Mutating a minibinder against a lasso peptide biosynthesis protein

Target, a lasso peptide biosynthesis protein from Hyphomicrobiales (possibly one domain of it): MPDSLHAIAASVRTFLEPAWRHWQPGAKPPSKNTCGRSSLFLERVLRHEGYEARWTNGIPRLGEDAPELGPFGFFDGTRWESHAWVECDGLIVDVTADQFGAPPVLVTPTTDPRYGARTLDTASPEAVAARQRTVDELWRGWGTR

Starting binder, 63 residues: MKFEDVVGYSAEKERAMLKGLSNDDLQEIADAAEEEYKNGKKYSKKDLIQLREVAYIVIQDNQ

The site lay mostly on target loops: Lys32 to Thr34, Ile59 to Glu64, and Arg79 to Ser82. Beside them were strand residues Asn57, Gly58 and His83, a helix beginning with Cys35, Gly36 and Arg37, and the helical Arg131. All structures and binding effects here were computed with a model, not measured.

The starting binder met this surface with its second and third helices. From helix 2, Asn23 hydrogen-bonded to target Asn33, Asp24 and Asp31 formed salt bridges with target Lys32 and Arg79, and Tyr37 leaned on target Leu62. From helix 3, Ile49 and Arg52 also touched target Leu62, Glu53 paired with target Arg61, and Tyr56 and Gln60 lay by target Ile59 and Ser82. The binder's last residue, Gln63, met the target helix at Cys35. Each design was compared with its parent, the best design up to that point.

1. Tried Q27N + N62L; predicted binding to the target dropped. In the parent, Gln27 on helix 2 rested against target Arg79, while Asn62 at the end of helix 3 only grazed target Asn33 and Arg37. The mutant could not be placed reliably on the target, so there were no new contacts to interpret. The loss could not be assigned to either the shorter amide or the new hydrophobic side chain, and neither was kept.

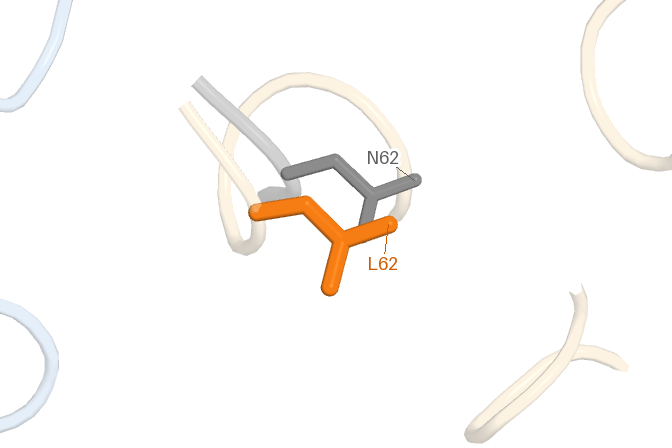
Binder mutation N62L, with the old side chain in gray and the new one in orange; target residues, blue in other close-ups, are too distant to appear. Dashes in these pictures mark polar contacts in a single prediction; some don't hold up in repeat predictions, and the text doesn't count them.

2. Computationally, the binder carrying I59Y bound less favorably than the parent. Binder Ile59, on helix 3, had made only glancing contact with target Ser82, and the tyrosine version had no dependable bound structure. A large aromatic ring may have been hard to accommodate at this edge of the interface, though the contacts did not establish that. Isoleucine stayed.

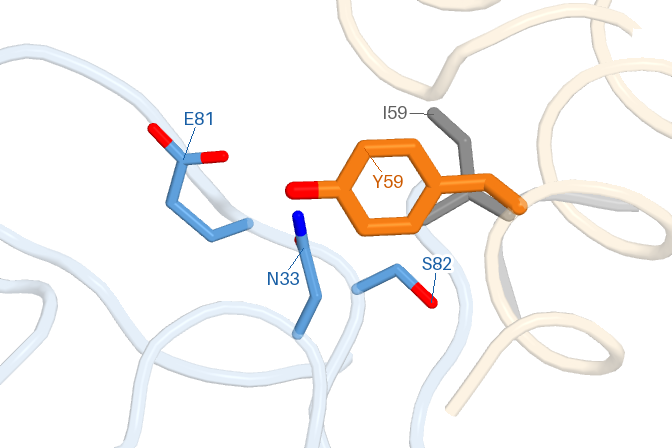
Binder mutation I59Y, shown with target Asn33, Glu81 and Ser82.

3. Under R52F + Q60H, interaction with the target was predicted to be strongly disfavored. Both positions were on helix 3. Binder Arg52 had lain against target Leu62, and binder Gln60 had touched target Ile59 while hydrogen-bonding to Ser82, to the backbone of Gly58 and His83, and through its own backbone to Arg131. A rigid histidine ring might not reproduce the bonds of a flexible glutamine. However, the mutant's placement was uncertain, and the effect of phenylalanine could not be separated out. The pair was discarded.

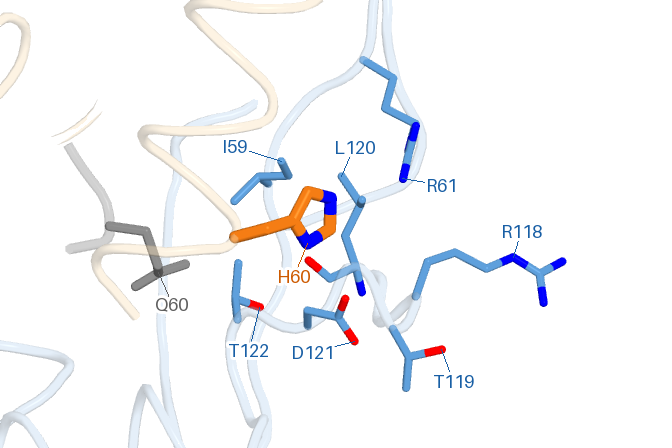
Binder mutation Q60H, overlaid on the parent's pose, with target Ile59, Arg61 and Arg118 to Thr122.

4. Tried D31Q; binding held about steady, per the model. On helix 2, Asp31 had formed a salt bridge with target Arg79, and the neutral Gln31 settled against the same arginine. Contact without the charge pair appeared to serve about as well, perhaps because water competes for such charged groups. With no gain, Asp31 was retained.

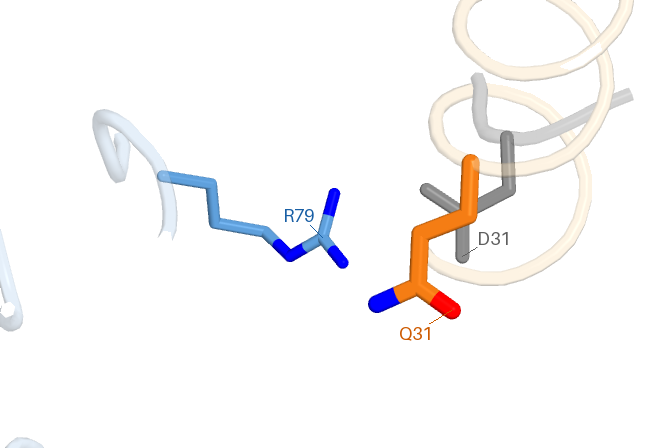
Binder mutation D31Q beside target Arg79.

5. In the calculation, the binder carrying I59F + Q63K bound far less favorably than the parent. Binder Gln63 had nestled against target Asn33 and Cys35, its backbone hydrogen-bonded to that of Gly36 and Arg37, whereas binder Ile59 had hardly reached the target. No trustworthy complex emerged for the mutant. Lysine may have been unwelcome near target Arg37, and the aromatic ring at binder position 59 echoed design 2, but either mutation could have been responsible. Both were dropped.

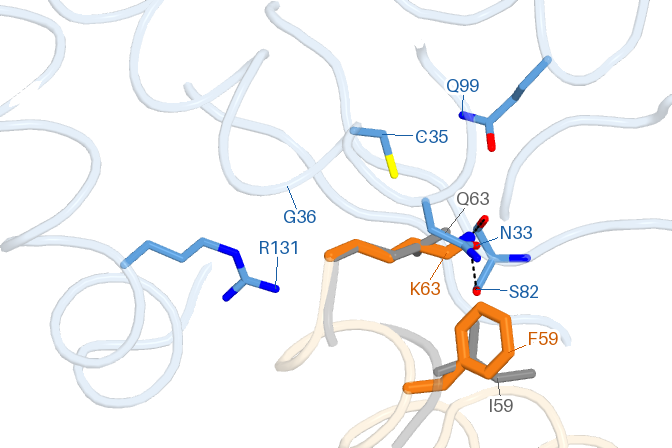
Binder mutations I59F + Q63K, with target Asn33, Cys35, Gly36, Ser82, Gln99 and Arg131.

6. With E53S, the predicted interaction was essentially unaffected. Glu53 on helix 3 had been salt-bridged to target Arg61, and the short serine merely brushed target Ile59 and Arg61. Nearby, binder Gln60 exchanged its hydrogen bond to the backbone of target Gly58 for one to Asn57. The salt bridge therefore seemed dispensable in this parent, at least when a small polar residue took its place. Glu53 remained.

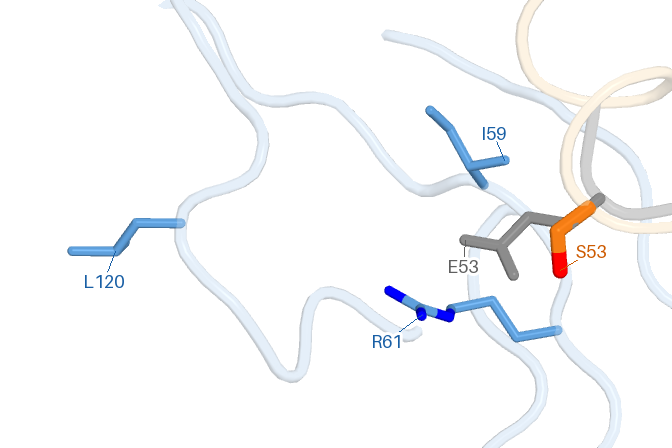
Binder mutation E53S, with target Ile59, Arg61 and Leu120.

7. Tried Q27G; modelled binding stayed about level. Removing the side chain ended this position's contact with target Arg79, which instead gained a hydrogen bond with binder Tyr56. That bond may have compensated, or Gln27 may have contributed little in the first place. Glycine also tends to destabilize a helix, yet no net cost showed here. The starting binder was still the parent.

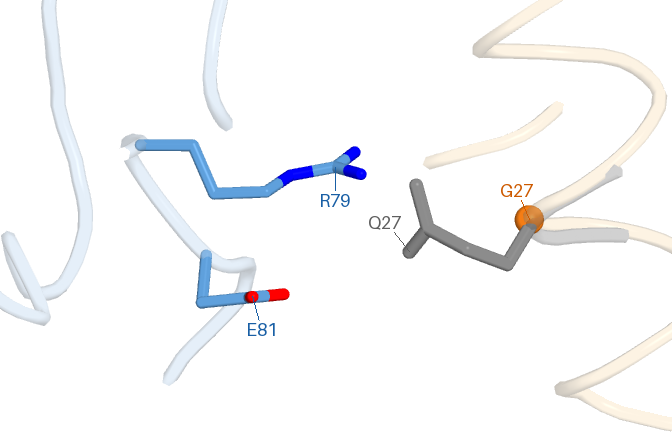
Binder mutation Q27G, with target Arg79 and Glu81.

8. Computationally, the binder carrying R52A bound far more favorably than the parent. Alanine preserved the contact with target Leu62 that arginine had made. Around it, binder Glu34 and Tyr56 came to rest on target Leu69, and binder Glu53 lost its salt bridge with target Arg61. A plausible reading was that a long, positively charged side chain suited this loop poorly, with its hydrophobic Leu62 and its own positive Arg61, and that removing it let the helices seat better. R52A was carried forward.

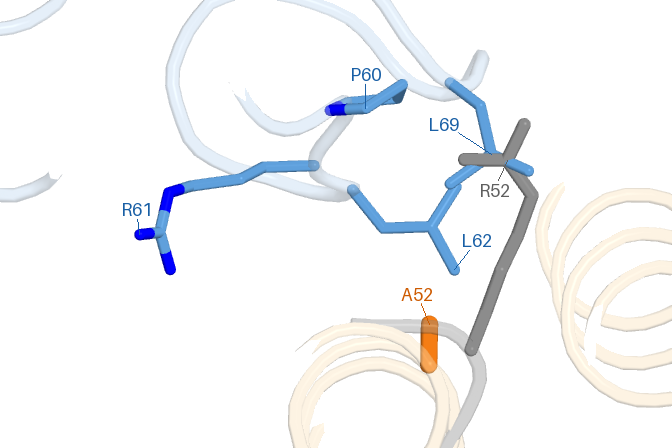
Binder mutation R52A, with target Pro60, Arg61, Leu62 and Leu69.

9. Under E53L, interaction with the target was expected to be heavily disfavored. In the Ala52 parent, Glu53 had no persistent target contact, and the leucine mutant yielded no reliable placement, so contacts did not explain the result. Since serine had been tolerated in the earlier parent, the position may have needed polarity more than negative charge. The mutation was not kept.

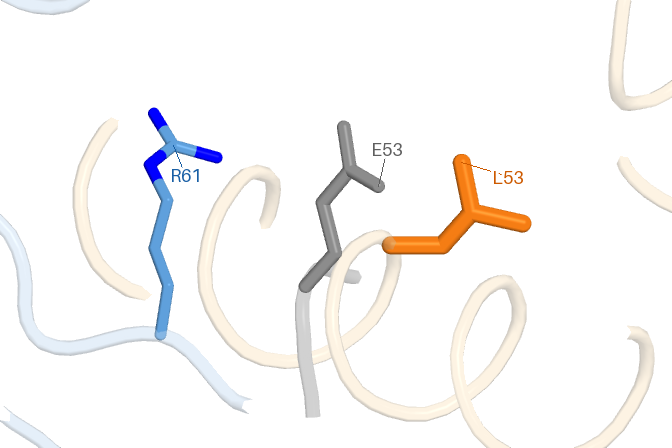
Binder mutation E53L, overlaid on the parent's pose, with target Arg61.

10. Tried N23D; binding fell sharply, per the model. Asn23 on helix 2 had both pressed against target Asn33 and hydrogen-bonded to it. Aspartate has nearly the same shape, but it carries a charge and its side chain cannot donate a hydrogen bond. That suggested a need for the neutral amide here, although the mutant's bound arrangement was too uncertain to confirm it. Asn23 stayed.

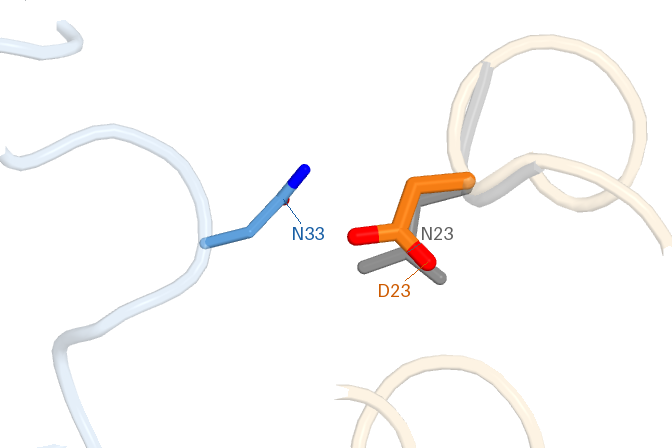
Binder mutation N23D, superimposed on the parent's pose, with target Asn33.

11. The binder carrying E34Q was computed to bind comparably to the parent. Glu34 on helix 2 had touched target Leu62, Glu68 and Leu69, with a hydrogen bond to the Leu69 backbone. Gln34 stayed against Leu69 and bonded to the backbone of target Pro67 instead. One backbone partner apparently substituted for another, making the trade roughly even. The parent was unchanged.

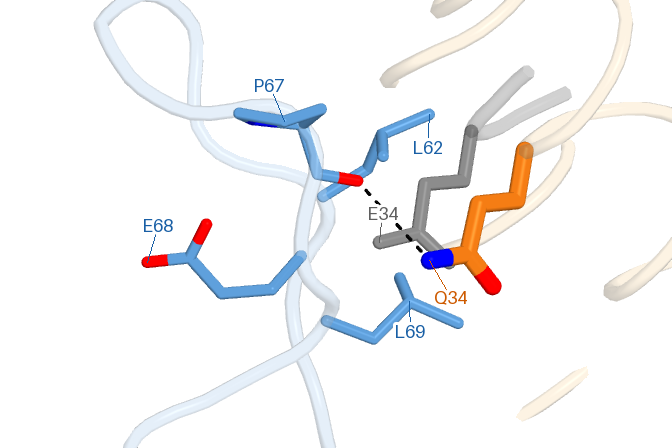
Binder mutation E34Q, with target Leu62, Pro67, Glu68 and Leu69.

12. Under A52Y, interaction with the target was predicted to be favored. Where alanine had reached only target Leu62, tyrosine lay along Pro60, Arg61 and Leu62. Binder Glu53 recovered its salt bridge with target Arg61, and binder Gln63 gained contact with target Ser82 and a hydrogen bond to its backbone. Binder Glu34 and Tyr56 left target Leu69. The broad, uncharged ring probably covered the loop better, which implied that size alone had not been arginine's drawback. It also cautioned against blaming phenylalanine for design 3. This became the parent.

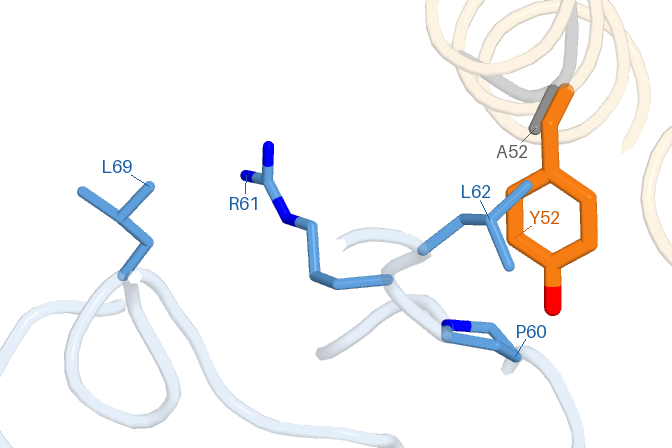
Binder mutation A52Y, with target Pro60, Arg61, Leu62 and Leu69.

13. Tried E12K + Q60L; predicted binding rose. Position 12, on helix 1, had no lasting target contact with either side chain. In this parent, binder Gln60 touched target Ile59 and bonded through its backbone to Arg131, but lacked the other hydrogen bonds seen at the start. Leu60 kept those remaining contacts and also fitted against target Asn57, Ser82 and His83. Binder Ile57 gained contact with target Ile59, and binder Tyr56 traded its packing against target Ile59 and Ser82 for a backbone hydrogen bond to Ser82. Binder Gln63 lost its bond to Ser82 while its backbone gained one to target Arg37. Replacing an underused polar group with a hydrophobic one was the likelier source of the gain, but a charge effect from Lys12 could not be excluded. Both mutations were carried forward.

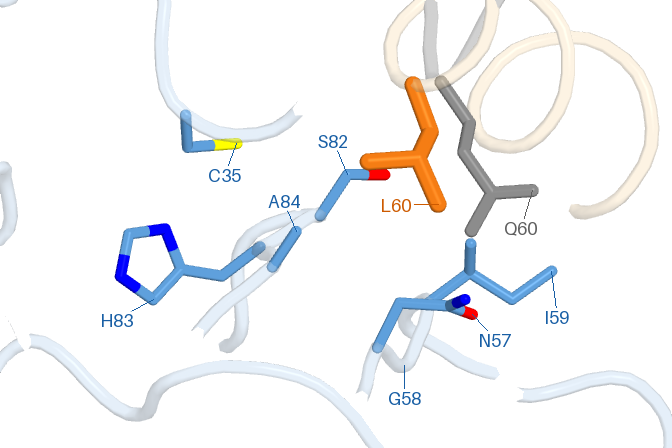
Binder mutation Q60L, with target Cys35, Asn57 to Ile59, and Ser82 to Ala84.

14. Computationally, the binder carrying Q27K bound about as well as the parent. Gln27 had by now only skimmed target Arg79 and Glu81. Lys27 formed a salt bridge with Glu81, and binder Tyr56 regained contact with target Ile59. The new charge pair may have been offset by the cost of shedding water or by the nearby Arg79. As with glycine in design 7, the side chain here seemed to matter little, and Gln27 was retained.

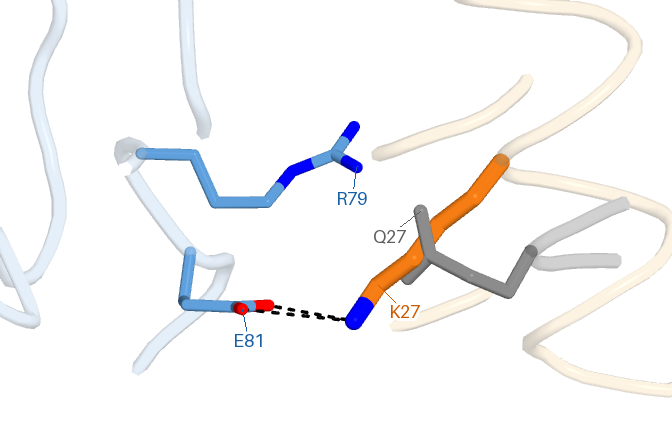
Binder mutation Q27K, with target Arg79 and Glu81.

15. With Q63Y, the modelled interaction was strongly disfavored. The terminal tyrosine preserved glutamine's contacts with target Asn33 and Cys35 and the backbone hydrogen bonds to Gly36 and Arg37. It also reached target Ser82, while binder Tyr56 picked up target Ile59. However, binder Asn23 lost its hydrogen bond to target Asn33. The bulky ring may have disturbed that neighboring bond, a reading consistent with the sensitivity seen in design 10. Gln63 stayed.

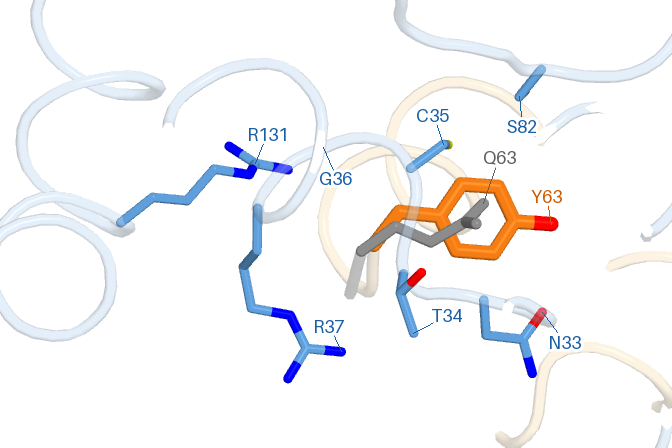
Binder mutation Q63Y, with target Asn33 to Arg37, Ser82 and Arg131.

16. Tried E34Q again, now in the parent with Lys12, Tyr52 and Leu60; binding dropped, per the model. Here Glu34 had rested on target Leu62 alone, and Gln34 scarcely reached it. Binder Leu60 lost contact with target Ile59, although binder Tyr56 gained it. Unlike in design 11, glutamine found no backbone partner, which may explain why a previously neutral mutation carried a cost in this setting. Glu34 was kept.

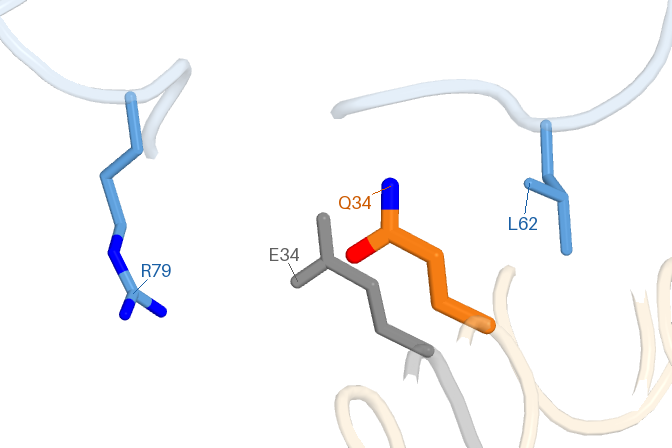
Binder mutation E34Q, with target Leu62 and Arg79.

The best binder overall was design 13, which differed from the start by E12K + R52Y + Q60L. Its predicted binding was far better than the starting binder's, and its interface was modelled with confidence.

Final binder: MKFEDVVGYSAKKERAMLKGLSNDDLQEIADAAEEEYKNGKKYSKKDLIQLYEVAYIVILDNQ

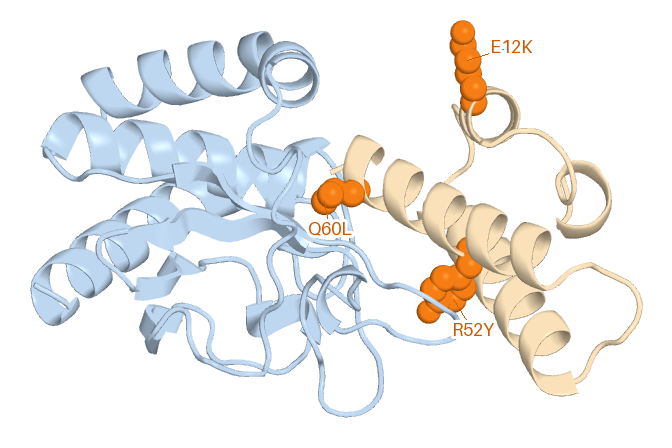
The whole final complex, with the target in pale blue, the binder in pale orange, and the side chains changed by E12K + R52Y + Q60L as orange spheres.

Taken together, the predictions favored a binder whose helix 3 laid uncharged side chains along target Ile59 to Leu62 and the adjoining strands. At binder position 52, alanine was much preferred to arginine, and tyrosine was better still. At position 60, leucine fitted among target Asn57, Ile59, Ser82 and His83, though its benefit was seen only together with Lys12. Binder Tyr37, Ile49, Tyr56 and Ile57 completed this surface but were never varied.

Around that core, the predictions favored keeping the neutral amides of binder Asn23 and Gln63 beside target Asn33, a polar residue at position 53 and, in the final setting, glutamate at 34. Individual salt bridges from binder positions 27, 31 and 53 made little predicted difference. The changes to avoid were aspartate at 23, leucine at 53, tyrosine at 59 or 63, and a return to arginine at 52.